Design review of a minibinder against THEM4

The target is the acyl-coenzyme A thioesterase THEM4 from Bacillota.

Target sequence: MSEHSLTRQAMEAALRALEQQVQEEQAGTINSWLCPHFESCDPEGRIYTCSFALRKEYANPGGTLHGGLVGVIFDTAMGHLSALYAGGMTPTVTMNISYLRPVPVDGPVLVRSRLDKPGQTINYISAEAFTASAPEKILATASGAYLALRNK

Starting binder sequence: PTEEELLEEAAKTHEEVFRLAQELLKKSPKHAKLVKTIIKALEEEKDGGPDAVYDFVNSGQFRIIVKQLERIKEEVEQQ

Co-folded model of the target and the binder:
């Protein structure tokens, strides 16, 4: 048996299943307010793009997305991509964020994540945040490592 | 186990999950959109042949799909 890339449809189905699981299990929490919505995926590149509906209540005093909440959306998006390949929950080991431009809260923000190195123990993922109206203007970037241990 | 036995077991598992998804499509209107998406994925992987089915059944994506179908089944059975 050789390993092969799964179809885009299977990848989408699994990511949507993860999104639904979070919505149901965490109703009434920050995760239900900052739930990712599937936009696209690319199994060849191991890329997942999702969107987050933002609200003015998520703003810092300067009127843009609170830096801690930028961390939440990155951790959620990268964590779901990691969980996809691990087949279940993968705890965050580290995450680094670079804040390049203010993230507006008056519309959705997209996060595009890529599994840079698949591993049996650690998944290394990078991501970038942008708006649909200006996808070339990257608002923030992140990189993270996720524990991907499998049961024996 | 031989390669043929592994492929046959994977095909059986895939068929069992496919039948579960079809049942849940009928029994859970709340989840119909997601279950339809899952059914399309199962059909597409089956069209890829026995090796594709084997790789799919042993993938993380398949485990996630099965877990979600089982959660939907639990909801249906508790009503």
């Amino acid at each position: 048996m050789s390993e092969h890339s799964l179809t885009r449809q299977a990848m989408e189905a699994a990511l949507r299943a993860l999104e639904q699981q979070v919505q149901e299990e965490q109703a009434g929490t920050i995760n239900s307010w900052l739930c990712p919505h599937f936009e696209s995926c690319d199994p060849e590149g191991r890329i997942y793009t999702c969107s987050f509906a933002l609200r003015k209540e998520y703003a810092n005093p300067g009127g843009t997305l609170h830096g801690g909440l930028v961390g939440v959306i990155f951790d959620t998006a990268m964590g779901h991509l990691s969980a996809l390949y691990a087949g279940g929950m993968t705890p965050t080991v580290t995450m680094n964020i670079s804040y390049l431009r203010p993230v507006p809260v008056d519309g959705p923000v997209l996060v595009r994540s890529r599994l840079d190195k698949p591993g049996q123990t650690i998944n290394y993922i990078s991501a970038e945040a942008f708006t649909a109206s200006a996808p070339e203007k990257i608002l923030a970037t992140a990189s993270g490592a996720y524990l991907a241990l499998r049961n024996k | 186990p031989t390669e043929e036995e592994l492929l046959e077991e994977a095909a059986k598992t895939h068929e069992e999950v496919f039948r579960l998804a079809q049942e849940l499509l009928k029994k859970s209107p709340k989840h119909a959109k997601l279950v339809k998406t899952i059914i399309k994925a199962l059909e597409e992987e089956k069209d890829g042949g026995p090796d594709a089915v084997y790789d799919f059944v042993n993938s993380g994506q398949f485990r996630i799909i099965v877990k979600q179908l089982e959660r939907i089944k639990e909801e249906v059975e508790q009503q």

Every structure and binding effect described here is a computed prediction, and nothing has been measured.

The first candidate changes binder valine 17 to alanine, threonine 37 to tyrosine and glutamate 44 to alanine, and is predicted to be advantageous. Thr37 meets only target Ala13, whereas the larger Tyr37 also covers target Glu12 and Arg16. Ala44 lies against target Thr7 and Gln9, and binder Arg71 gains a salt bridge to target Glu24. Binder position 17 makes no steady contact. The ring's wider coverage may explain the gain, though no edit is tested alone. All three enter the working design.

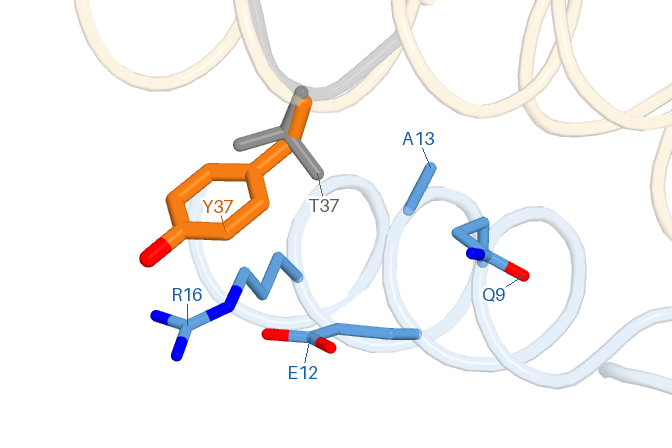
Threonine 37 to tyrosine beside target Glu12, Ala13 and Arg16, with the old side chain gray, the new one orange and target residues blue. Throughout, dashed lines are the polar contacts of just the one model drawn; the description keeps to bonds found in a majority of the models.

Changing aspartate 55 to valine, isoleucine 65 to lysine and arginine 71 to glutamate is predicted to be severely damaging. No reliable binding arrangement emerges. Plausibly, Lys65 brings a charge to the nonpolar patch at target Ala13 and Ala14, while Glu71 repels the arginine's former partners, target Glu24 and Glu25. The edits are dropped.

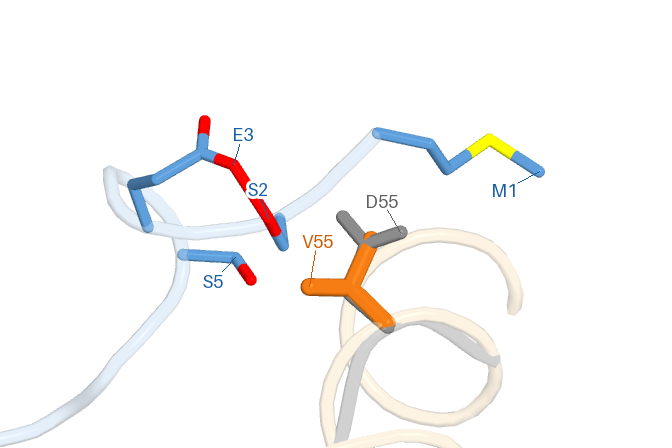
Aspartate 55 to valine, overlaid on the working design's pose near target Met1, Ser2 and Ser5.

The next candidate takes tyrosine 37 to leucine, glutamate 45 to arginine and arginine 71 to alanine. It is predicted to be highly damaging, has no dependable placement and is discarded. Glu45 normally hydrogen-bonds to the backbone and side chain of target Thr7, an acceptor role that arginine fills poorly, and Ala71 cannot form salt bridges.

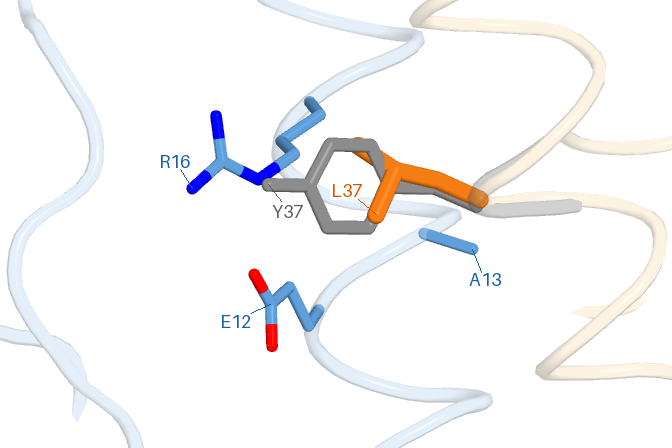
Tyrosine 37 to leucine, overlaid on the working design's pose near target Glu12, Ala13 and Arg16.

Together, tyrosine 54 to phenylalanine, arginine 63 to valine and arginine 71 to phenylalanine are predicted to be strongly damaging. The binder's placement becomes uncertain. Valine cannot reproduce Arg63's hydrogen bond to the backbone of target Ala86, and Phe71 offers the target's glutamates no opposite charge. The working design stands.

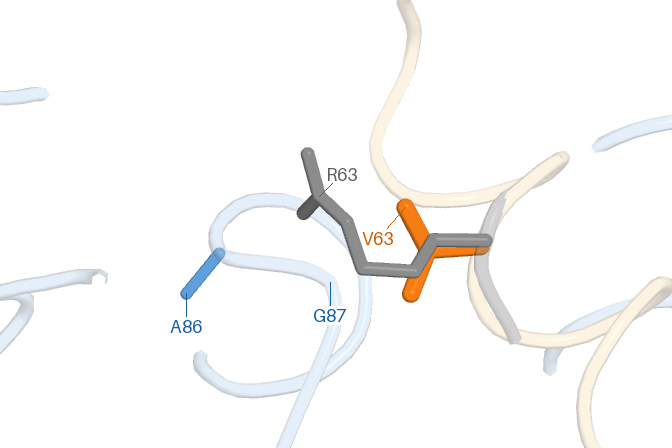
Arginine 63 to valine, overlaid on the working design's pose near target Ala86 and Gly87.

Editing isoleucine 38 to histidine, glutamate 45 to aspartate and isoleucine 65 to methionine is predicted to be severely damaging. Without a credible complex, the reasons are conjecture: Asp45 may fall short of target Thr7, and flexible Met65 may fit target Ala13 and Ala14 less snugly. None is kept.

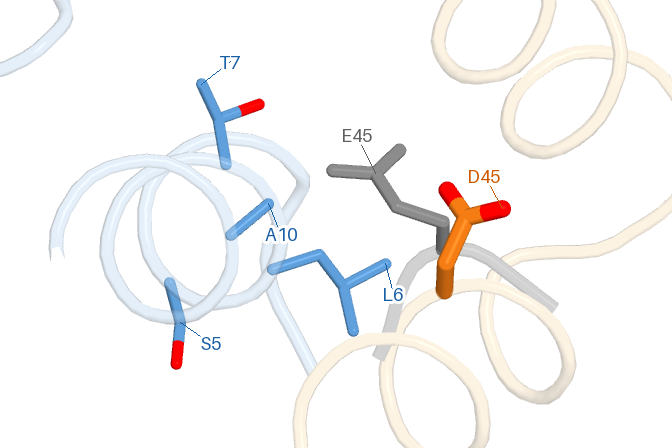
Glutamate 45 to aspartate beside target Leu6, Thr7 and Ala10.

With histidine 31 to threonine, tyrosine 37 to tryptophan and glutamine 61 to isoleucine, the change is predicted to be tolerated, with no clear gain. Ile61 retains the glutamine's contacts with target Leu6, Ala14 and Leu84 and adds Ala10 and Met11. However, binder Trp37 loses target Glu12, and binder Ile65 loses target Ala13, so the effects may cancel. Thr31 stays peripheral. The working design is unchanged.

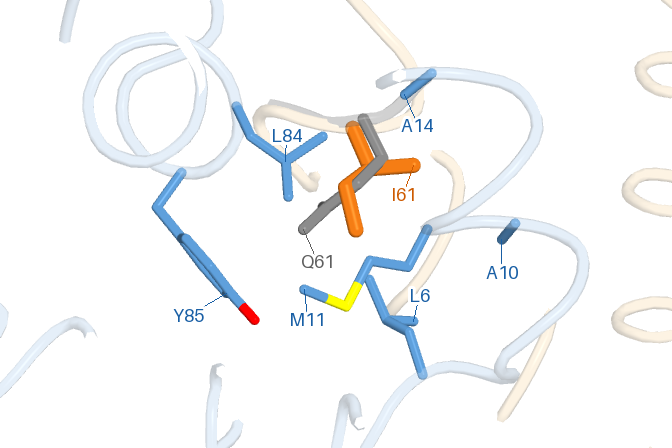
Glutamine 61 to isoleucine among target Leu6, Met11, Ala14 and Leu84.

A candidate combining tyrosine 37 to leucine, alanine 44 to lysine and glutamate 45 to methionine is predicted to be damaging and is set aside. Leu37 touches the same target residues as tyrosine, but Lys44 gives up close packing against target Thr7 and Gln9, and Met45 loses the hydrogen bonds to that threonine. A looser hold on this end of the target helix is a likely cause.

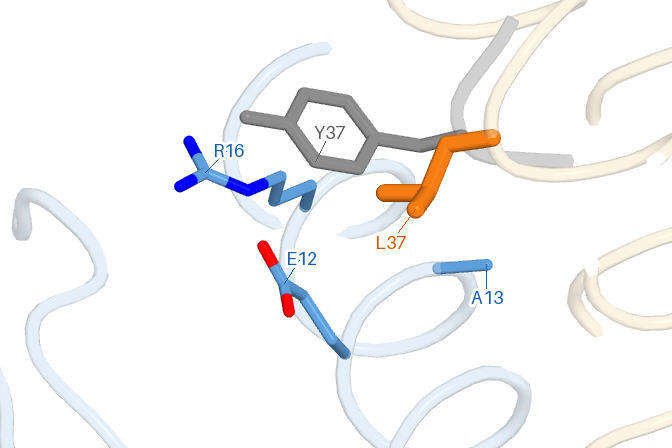
Tyrosine 37 to leucine beside target Glu12, Ala13 and Arg16.

Histidine 31 to threonine, glutamate 45 to glutamine and isoleucine 64 to alanine are jointly predicted to be very damaging. Gln45 preserves the hydrogen bonds to target Thr7, although without the charge. Ala64 still meets target Ala14 and Leu18 but no longer reaches Leu84 and Gly87, suggesting an underfilled hydrophobic site. The edits are not adopted.

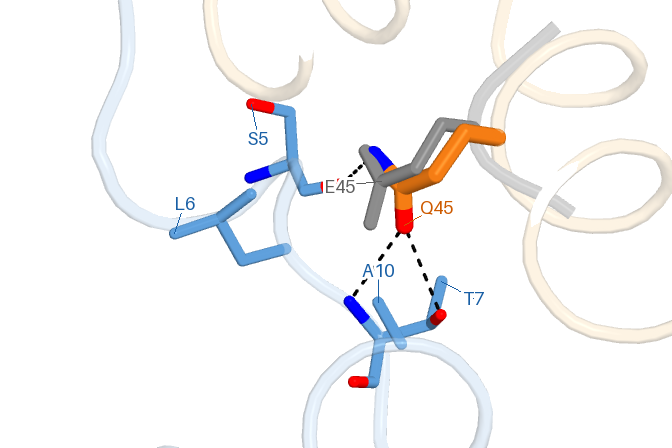
Glutamate 45 to glutamine beside target Leu6, Thr7 and Ala10.

Taking leucine 34 to glutamine, tyrosine 54 to phenylalanine and glutamine 61 to leucine is predicted to be tolerated. Gln34 trades packing against target Ala17 for a hydrogen bond to the backbone of target Ala13, and Phe54 still touches target Met1. Leu61 adds contact with target Ala10 and Met11, as isoleucine does, again without net benefit. The working design stays.

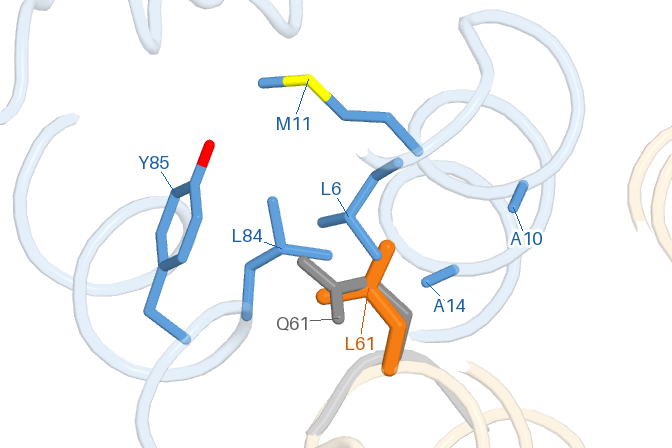
Glutamine 61 to leucine among target Leu6, Ala10, Met11 and Leu84.

Another candidate changes tyrosine 37, glutamine 61 and glutamine 68 each to glutamate. The set is predicted to be severely damaging, yields no trustworthy complex and is dropped. Glu61 would put a charge among target Leu6, Ala14 and Leu84, while Glu37 and Glu68 may be repelled by the glutamates along the target helix.

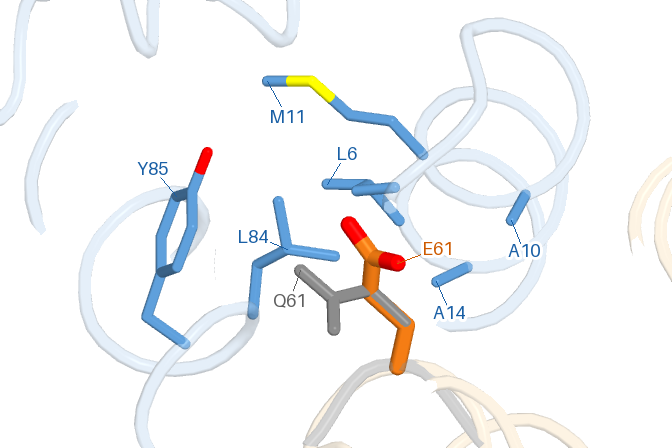
Glutamine 61 to glutamate, overlaid on the working design's pose near target Leu6, Ala14 and Leu84.

Leucine 34 to phenylalanine, glutamate 45 to aspartate and glutamine 68 to methionine are together predicted to be damaging. Phe34 loses target Gln20, while Met68 gains target Gln20 and Gln21. Asp45 makes no steady contact despite keeping the charge, which suggests that side-chain length matters for reaching target Thr7. Nothing is carried forward.

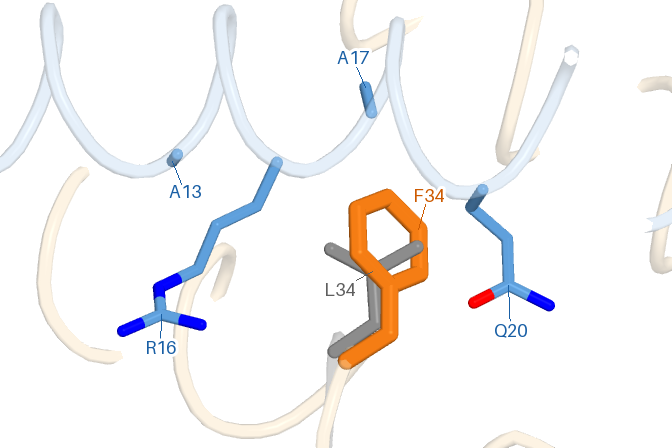
Leucine 34 to phenylalanine beside target Arg16, Ala17 and Gln20.

The combination of histidine 31 to arginine, leucine 34 to phenylalanine and isoleucine 64 to leucine is predicted to be tolerated. Arg31 forms a salt bridge with target Glu24, and Phe34 keeps the leucine's contacts this time. Leu64 loses target Ala14 but still spans Leu18, Leu84 and Gly87, so a similarly sized hydrophobic residue seems adequate. The working design is retained.

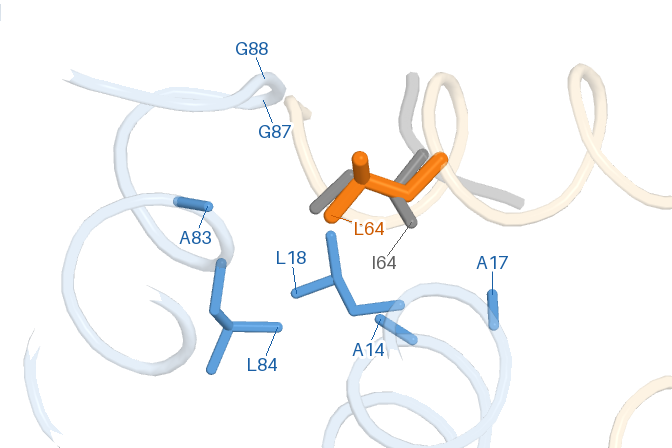
Isoleucine 64 to leucine among target Ala14, Leu18, Leu84 and Gly87.

Changing lysine 30 to leucine, alanine 41 to isoleucine and glycine 60 to alanine is predicted to be highly damaging. The binder finds no convincing position. Ala41 sits directly against target Gln9 and Ala10, and Gly60 grazes target Leu84, Tyr85 and Gly87, so added bulk at either site may push the surfaces apart. The edits are discarded.

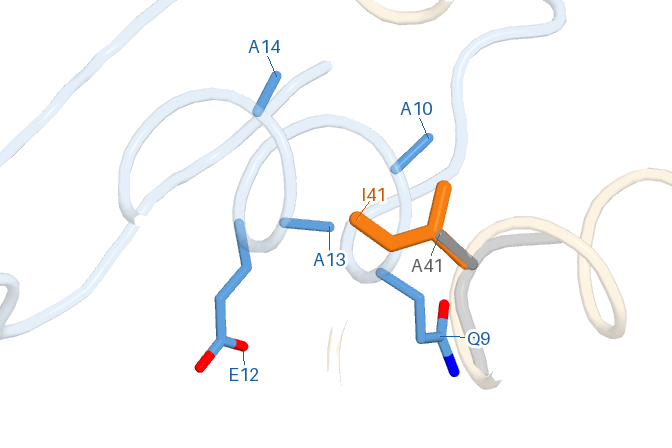
Alanine 41 to isoleucine, overlaid on the working design's pose near target Gln9, Ala10 and Ala13.

For leucine 34 to arginine, glutamate 45 to proline and isoleucine 64 to tyrosine, the effect is predicted to be strongly damaging. The binder shifts, with Arg34 pairing with target Glu24 and Glu25. Pro45 forfeits the hydrogen bonds to target Thr7 and may distort its own helix. Tyr64, perhaps too bulky, exchanges target Ala14 and Leu84 for Ala83 and Gly88. This candidate is set aside.

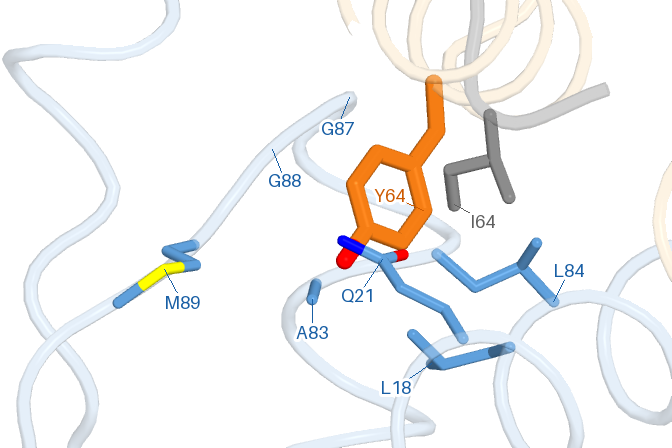
Isoleucine 64 to tyrosine among target Leu18, Ala83, Leu84 and Gly88.

Editing lysine 12 to arginine, alanine 41 to glycine and glutamine 61 to alanine is predicted to be advantageous. Gly41 only brushes target Gln9 and Ala10. Ala61 gives up target Ala14 but keeps Leu6, and its backbone hydrogen-bonds to that of target Leu84. Binder Gln68 gains a hydrogen bond to target Glu24, while binder Arg12 has no steady contact. Smaller side chains may let the helices settle better, but the contacts do not clearly explain the gain. This candidate becomes the working design.

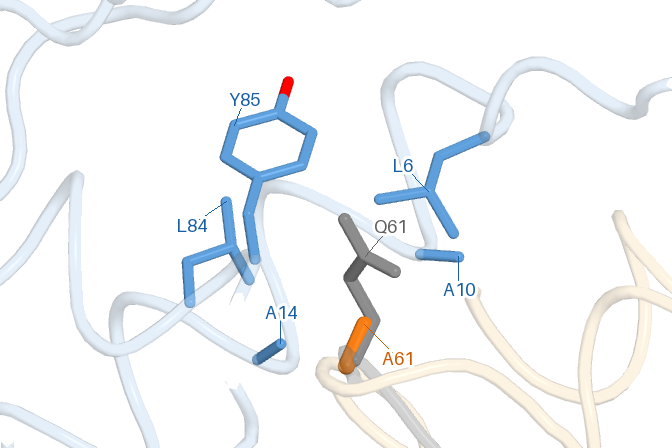
Glutamine 61 to alanine among target Leu6, Ala14 and Leu84.

On that background, binder alanine 17 to valine, aspartate 47 to alanine and arginine 63 to glutamate are predicted to be tolerated, with little net change. The first two positions make no lasting target contact. Glu63 still lies against target Gly87 but lacks the arginine's hydrogen bond to the backbone of target Asn151, which therefore seems dispensable. The edits are not kept.

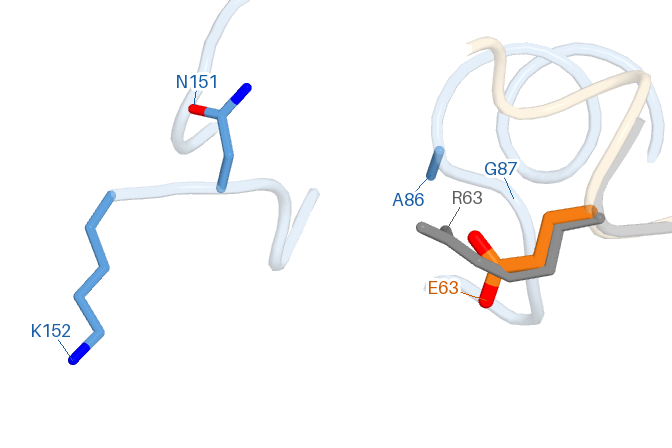
Arginine 63 to glutamate beside target Ala86, Gly87 and Asn151.

The best design overall carries lysine 12 to arginine, valine 17 to alanine, threonine 37 to tyrosine, alanine 41 to glycine, glutamate 44 to alanine and glutamine 61 to alanine. Together these are predicted to be highly advantageous over the start, with a confidently modelled interface.

Final binder sequence: PTEEELLEEAARTHEEAFRLAQELLKKSPKHAKLVKYIIKGLEAEKDGGPDAVYDFVNSGAFRIIVKQLERIKEEVEQQ

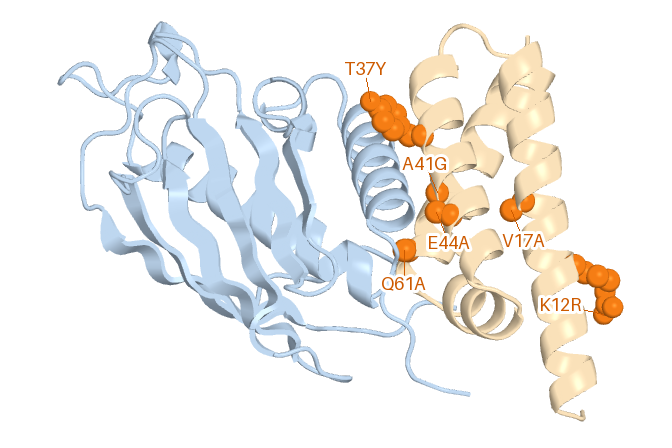
The final complex, with the target pale blue, the binder pale orange and side chains that differ from the start as orange spheres.

The predictions favor a binder that covers the target's alanine-rich helix face with nonpolar side chains and adds a polar anchor at each end. In the middle, binder Leu34, Phe56, Ile64 and Ile65 supply the packing, with leucine an acceptable alternative at 64. At one end, binder Glu45 hydrogen-bonds to target Thr7, and at the other, binder Arg71 pairs with target Glu24 and Glu25. Every candidate that replaces Glu45, Ile65 or Arg71 is predicted to be damaging, though always alongside other edits.

The predictions also lean toward an aromatic residue at binder position 37, over target Arg16, and small residues at binder positions 41 and 61, while positions 31, 34 and 63 allow some variety. With the same caution about grouped edits, they disfavor added bulk at 41 or 60, a charge at 61 or 65, and a much smaller or larger side chain at 64.